# Designing a nanobody against a PTS EIIA type-2 domain-containing protein

A phenylalanine on a loop of the target stands out at this site, which also includes aliphatic and charged side chains on helices. The target is a PTS EIIA type-2 domain-containing protein from an unclassified Phenylobacterium.

Target sequence: MLIRDILTERDIVLDVLATDKAAVLARAAILLARTAGADQQTIGEALVAREQTGSTGFGSGVAIPHALVGGISAPTACLLLLGQPVAYDAIDERPVDIALGLLWPKHDTRGFLPGLAQIARVMRSGRTRKLLRTAPTAAAALAYLDQKVEASAPQDADVRLAGQDLYLQYA

Starting nanobody (VHH): QVQLVESGGGLVQPRGSLRLSCAASGFTLFLYVVSWYRQAPGKEREMVSTINLLMEDTNYSDSVKGRFTISRDNAKNTVYLHMNSLKPEDTAVYYCNAKGGPSNPWGQGTQVTVSS

Structure prediction before any mutation:
């Protein structure tokens, strides 16, 4: 699944003002609620609950706040490009300035970890992160995400096997 | 129950090689940063190498750069530390740690001894 399959221009906000992680999650919930078919409060609570099990700041200024939510039929995404980096307790202890929010249907978790891996593979590109940080429009940002990412790690195989059963322990 | 188990330690001659394994059960390593640490008797535990499995970043302490390589096998839910050109100062108990979830487990350790 490509990011473009779940993200449109209306799901992207530039120069977002957020003072802390809680504000980032709250803004993500607002955007995700516009499309997901679940209400904003339910989404916000799910994002916070998942965040409490371990930071979704995965490194290099990137966070992928995410949750499994009932009552939605399809994955939903948003992209927040933050005007100032935010302390996020990220795994590399660096602040976050790119947050891609992701919701997945709770009743059908197949493809969730492969989808998360695909997003991470795009965000792993330093060039892509640099382009996003200076994107002039949501359309430009979306175009930068539509790039084909080369598989550079020999160990990308079998992510879907390792992830399916074990992730359910956190949901 | 979440658990990490190290294996592959042993006695090896100087300039020899060894591969350590860190296998996870009860959770997937994919969302974690896995780090190898080592502790020699009477010394503080020190970081050796780190892999961010999701973002695919690796790091090494200066003392092992060029000699050690960290890698992973997602299908086996396992991270490896490939140690080459071993020296007596590499003698230590080696531990792995996974960080990024509600439980950040440590393994029990595996002894590596490089004879003089």
């Amino acid at each position: 699944m490509l990011i473009r399959d779940i993200l449109t221009e209306r799901d992207i906000v530039l120069d977002v003002l957020a003072t802390d992680k809680a504000a980032v999650l709250a803004r993500a919930a607002i955007l995700l609620a516009r499309t997901a078919g679940a209400d904003q409060q339910t989404i916000g609570e799910a994002l916070v609950a998942r965040e409490q099990t371990g930071s979704t700041g995965f490194g290099s200024g990137v966070a992928i706040p995410h949750a499994l939510v009932g009552g939605i039929s399809a994955p939903t995404a948003c992209l927040l490009l933050l005007g100032q980096p935010v302390a996020y307790d990220a795994i590399d202890e660096r602040p976050v300035d790119i947050a891609l929010g992701l919701l997945w249907p709770k009743h059908d978790t197949r493809g969730f970890l492969p989808g998360l891996a695909q997003i991470a593979r795009v965000m792993r590109s330093g060039r892509t992160r640099k382009l996003l940080r200076t994107a002039p429009t949501a359309a430009a940002a979306l175009a930068y995400l539509d790039q084909k990412v080369e598989a550079s790690a020999p160990q990308d195989a079998d992510v879907r096997l390792a992830g399916q059963d074990l992730y359910l322990q956190y949901a | 129950q979440v658990q990490l188990v190290e294996s592959g330690g042993g006695l090896v001659q100087p300039r020899g090689s060894l591969r350590l394994s860190c296998a996870a059960s009860g959770f997937t390593l994919f969302l974690y940063v896995v780090s190898w640490y080592r502790q020699a008797p009477g010394k503080e535990r020190e970081m050796v190498s780190t892999i961010n499995l999701l973002m695919e970043d690796t790091n090494y302490s200066d003392s092992v750069k060029g000699r050690f390589t960290i890698s992973r096998d997602n299908a086996k839910n396992t991270v490896y530390l490939h140690m080459n050109s071993l020296k007596p100062e590499d003698t230590a108990v080696y531990y792995c740690n996974a960080k990024g979830g509600p439980s950040n487990p440590w393994g029990q350790g595996t002894q590596v001894t490089v004879s003089s």

Every structure here is predicted, and every verdict on binding is computed from those structures rather than measured. Residues are numbered sequentially along each chain, not by an antibody scheme.

The starting design is the current lead as we begin. Its CDR2 loop meets target Phe58 and Arg124, CDR1 rests on target Ile91, Leu113 and Ala117, and CDR3 reaches target Thr53.

Step 1. Pro102Ile, in CDR3, is predicted to be deleterious. Proline lies against target Thr53 and Tyr170. Isoleucine keeps Thr53 and adds a backbone-to-backbone hydrogen bond with it, but loses Tyr170. Neither that bond nor a new contact between binder Thr28 and target Gly163 appears to compensate.

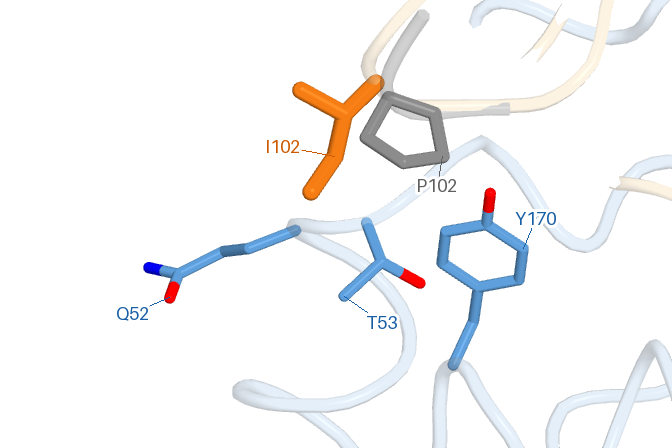
Pro102Ile, with the old side chain gray, the new one orange, and target Gln52, Thr53 and Tyr170 blue. In every panel, a dashed line is a polar contact in that particular model; the text goes by what most predictions agree on, which may be fewer bonds.

Step 2. Met55Phe, in CDR2, is disfavored by the calculation. Methionine fits against target Phe58 and Met123, whereas the mutant cannot be placed reliably. A rigid ring may suit this space less well than a flexible chain.

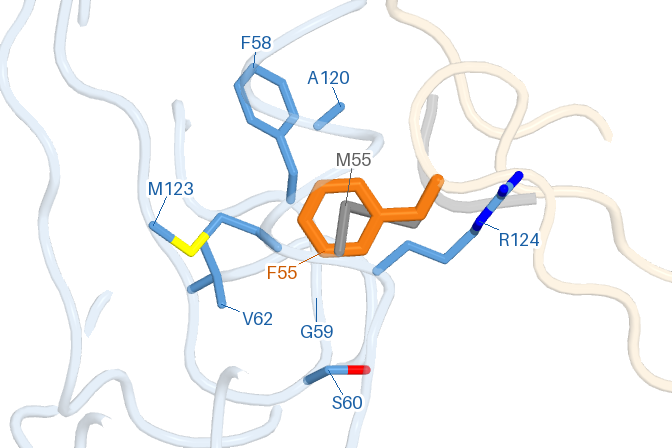
Met55Phe among target residues including Phe58, Met123 and Arg124.

Step 3. The CDR3 pair Gly100Ser/Gly101Thr is predicted to be deleterious. Old and new residues alike only graze the target around Thr53 and Gly54. The binder shifts, bringing its Phe30 onto target Leu113. Lost glycine flexibility could be the cost, though the mutations cannot be judged separately.

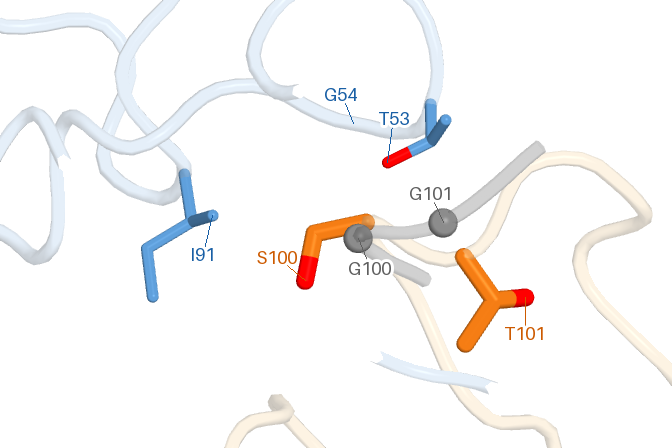
Gly100Ser/Gly101Thr beside target Thr53, Gly54 and Ile91.

Step 4. For Gly100Pro, the predicted effect is deleterious. Glycine skims target Gly54, Ser55 and Ile91, and the mutant has no dependable placement. Proline may restrict the backbone in a way that does not suit CDR3.

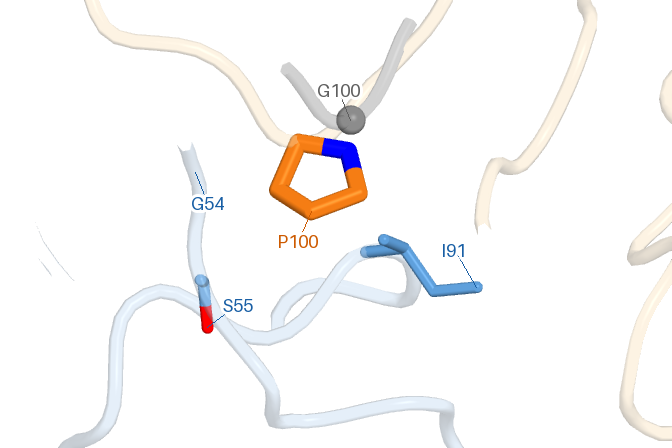
Gly100Pro near target Gly54, Ser55 and Ile91.

Step 5. Tyr32Asp, in CDR1, is strongly disfavored by the calculation. Tyrosine hardly reaches target Ile91 and the mutant's position is uncertain, so direct contacts do not explain the size of the penalty. The ring may support the binder's own loops.

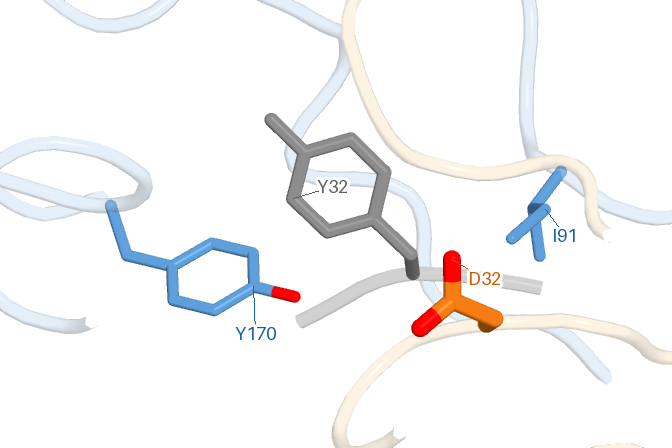
Tyr32Asp with target Ile91 and Tyr170.

Step 6. Met55Tyr is predicted to be deleterious. Tyrosine keeps target Phe58, trades Met123 for Gly59, Ala120 and Arg124, and hydrogen-bonds with Gly59 and Arg124. The binder moves, so that its Lys99 gains a hydrogen bond to the backbone of target Ile91 while its Asn52 loses one to that of Phe58. The rearrangement may cost more than the added contacts repay.

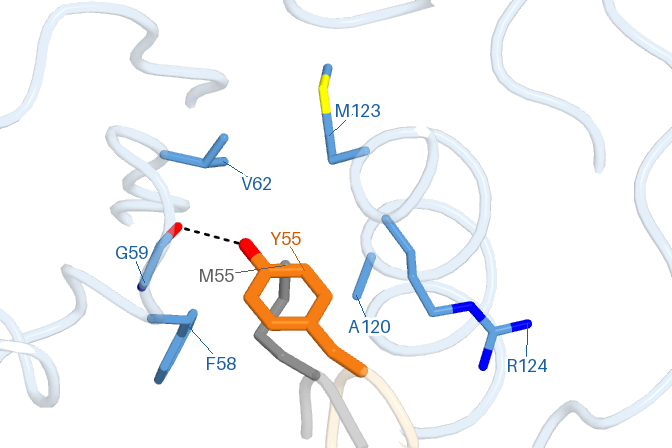
Met55Tyr among target residues including Phe58, Gly59, Ala120 and Arg124.

Step 7. Val33Gly/Pro102Asp, spanning CDR1 and CDR3, is predicted to be strongly deleterious. It removes the side chains that meet target Ile91 (Val33) and target Thr53 and Tyr170 (Pro102), and no trustworthy complex emerges. Lost nonpolar contact at either position could be responsible.

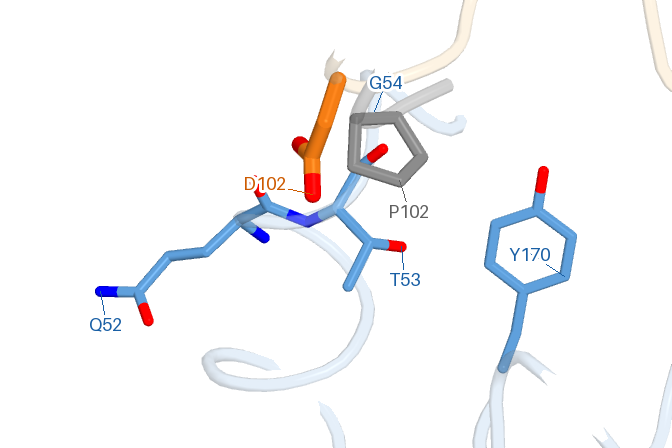
Pro102Asp, with the variant laid onto the earlier design's pose, near target Gln52, Thr53, Gly54 and Tyr170.

Step 8. Leu54Val/Gly100Pro, in CDR2 and CDR3, is disfavored by the calculation. The shorter valine keeps target Phe58 but no longer reaches Ala120, and binder Met55 leaves target Met123. Proline settles against target Gly54. Since Gly100Pro is already disfavored alone, valine's share is unclear.

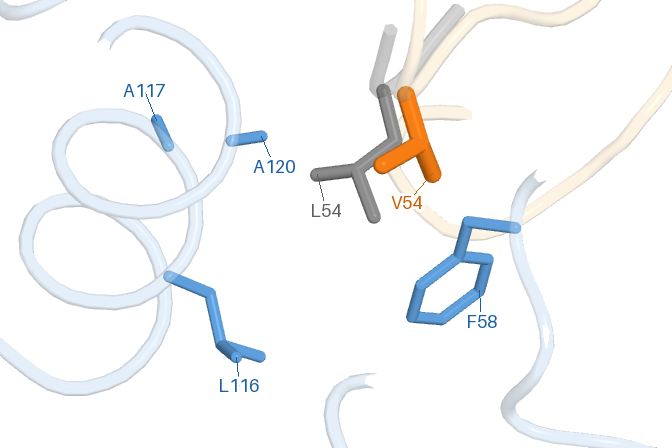
Leu54Val with target Phe58, Leu116, Ala117 and Ala120.

Step 9. Tyr32Trp comes out as deleterious in the prediction. Like tyrosine, tryptophan only brushes target Ile91. The binder shifts and its Phe30 meets target Pro154, which suggests that the larger ring disturbs the fit without gaining a grip of its own.

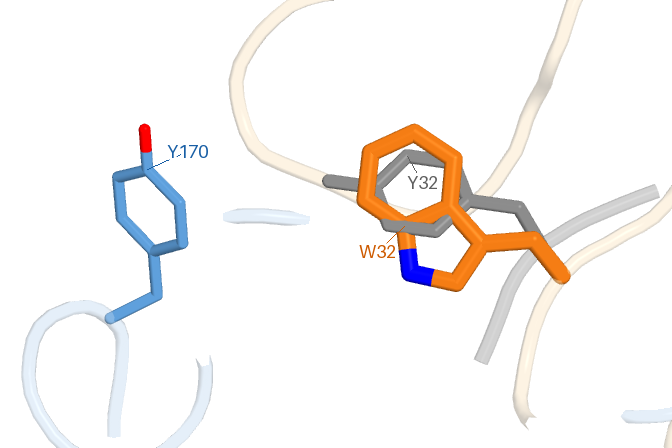
Tyr32Trp shown with target Tyr170.

Step 10. Glu56Gly/Pro102Asp is heavily disfavored by the calculation. In the current lead, CDR2's Glu56 lies along target Arg124 and forms a salt bridge with it, despite the like charge of target Asp156 nearby. Glycine cannot make that bridge, and the mutant has no reliable placement. Pro102Asp also features in step 7, so the bridge alone cannot be blamed.

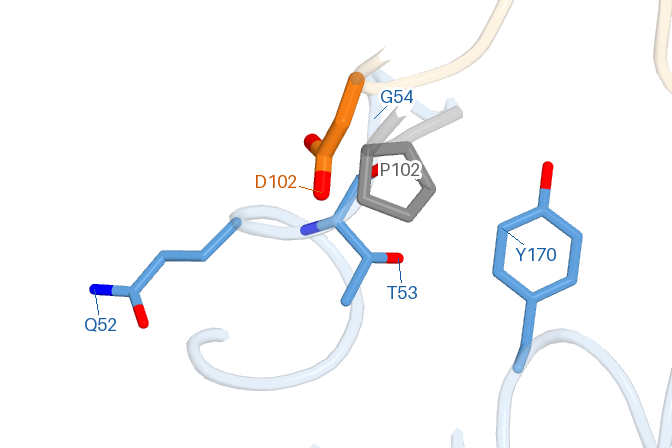
Pro102Asp beside target Gln52, Thr53, Gly54 and Tyr170.

Step 11. Leu54Phe is predicted to be beneficial, and this variant becomes the current lead. Phenylalanine retains target Phe58 and Ala120 and also reaches Ile64. As the binder resettles, the backbones of its Leu53 and Phe54 hydrogen-bond to target Arg124, its Phe30 gains target Leu116, and its Leu31 gains target Phe58. Binder Met55 gives up target Phe58 and Met123. The larger ring probably fills this hydrophobic patch better and seats the neighboring residues more favorably.

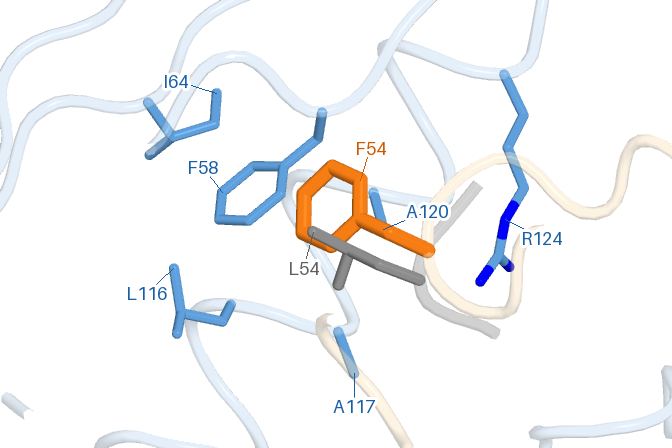
Leu54Phe among target residues including Phe58, Ile64, Ala120 and Arg124.

Step 12. Pro102Tyr, added to the Leu54Phe lead, is disfavored by the calculation. Like isoleucine earlier, tyrosine contacts target Thr53 and bonds to its backbone but loses target Tyr170. That exchange again seems a poor one.

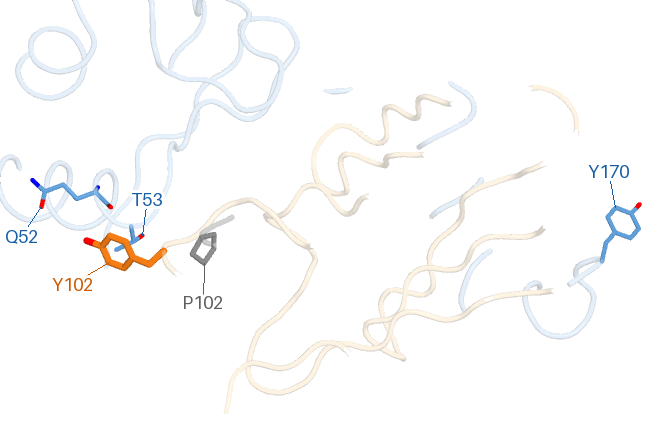
Pro102Tyr near target Gln52, Thr53 and Tyr170.

Step 13. For Leu31Tyr, in CDR1, the predicted effect is strongly deleterious. Tyrosine keeps target Phe58 and Leu116 but loses Tyr167, and the hydrogen bond between binder Leu53 and target Arg124 disappears. A longer, polar-tipped side chain may fit this nonpolar patch badly enough to unsettle CDR2.

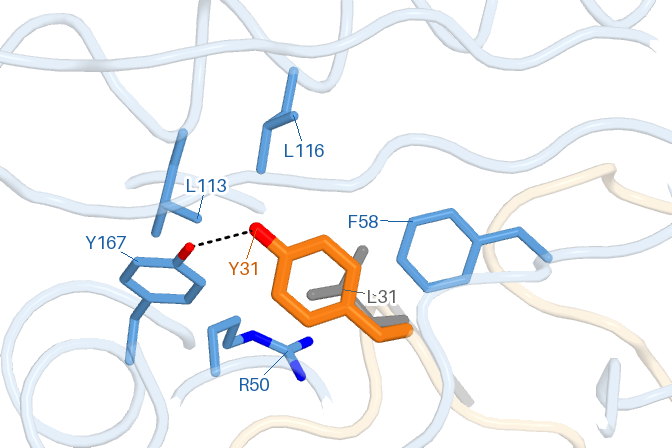
Leu31Tyr with target Arg50, Phe58, Leu113, Leu116 and Tyr167.

Step 14. Gly26Tyr/Pro102Asn is favored by the calculation, and both mutations join Leu54Phe in the current lead. In CDR1, position 26 stays peripheral, grazing target Gln169 instead of Leu166 and Tyr170. Asparagine loses target Tyr170 but keeps Thr53, bonds with it backbone to backbone, and also hydrogen-bonds to the backbone of target Gln52. Isoleucine and tyrosine lack that Gln52 bond, making it a plausible source of the gain, although neither mutation is tested alone.

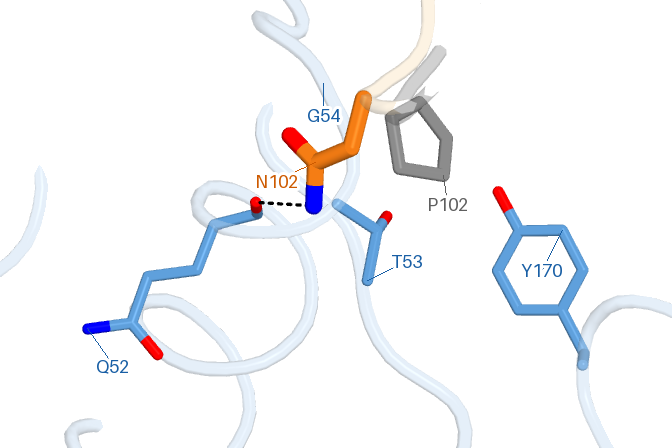
Pro102Asn beside target Gln52, Thr53, Gly54 and Tyr170.

Step 15. Tyr32Phe/Met55Phe is predicted to be strongly deleterious. Position 32 loses its faint contact with target Ile91, while position 55 spreads from target Gly59 onto Phe58, Val62, Met123 and Arg124 as well. The hydrogen bonds from binder Leu53 to target Arg124 and from binder Asn102 to target Gln52 are lost. Crowding at position 55 would fit steps 2 and 6, but removing the Tyr32 hydroxyl may also matter.

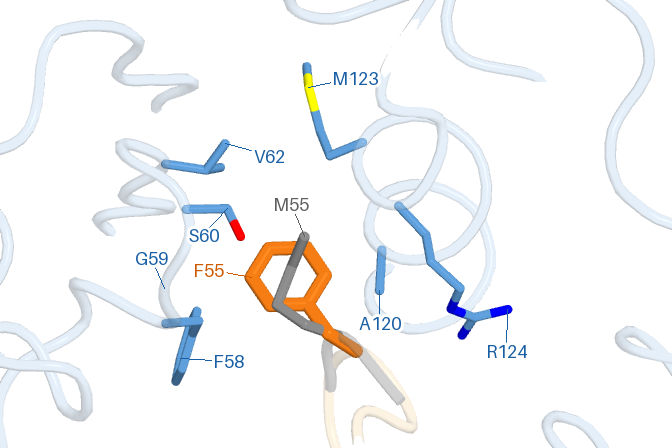
Met55Phe among target residues including Phe58, Gly59, Val62, Met123 and Arg124.

The best design overall is Gly26Tyr/Leu54Phe/Pro102Asn, which the calculation strongly favors over the start and whose interface is predicted with confidence.

Final sequence: QVQLVESGGGLVQPRGSLRLSCAASYFTLFLYVVSWYRQAPGKEREMVSTINLFMEDTNYSDSVKGRFTISRDNAKNTVYLHMNSLKPEDTAVYYCNAKGGNSNPWGQGTQVTVSS

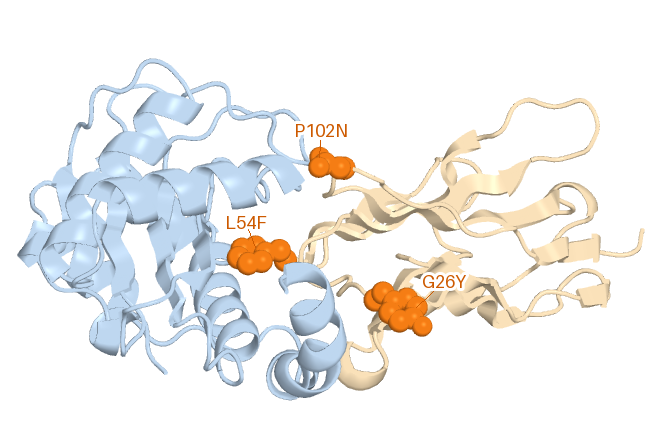
The whole final complex, with the target pale blue, the binder pale orange, and side chains that differ from the start as orange spheres.

Against this target, the predictions favor a hydrophobic center: phenylalanine at binder position 54 against target Phe58, Ile64 and Ala120, with binder Phe30 and Leu31 on target Leu116 and binder Val33 on target Ile91. Polar contacts surround it. Target Arg124 meets the CDR2 backbone and binder Glu56, binder Asn52 bonds to the backbone of target Phe58, and framework Arg72 and Asn74 engage target Asp156 and Gln155. At binder position 102, a small amide that reaches the target backbone is favored, at least alongside Tyr26.

The predictions also favor keeping binder Tyr32, Met55, Gly100 and Gly101, modest as their contacts are. They argue against aromatic rings at 55, tyrosine at 31, isoleucine or tyrosine at 102, and aspartate at 102 combined with glycine at 33 or 56. Extra contact tends to be disfavored when it comes at the expense of the hydrogen bonds around CDR2.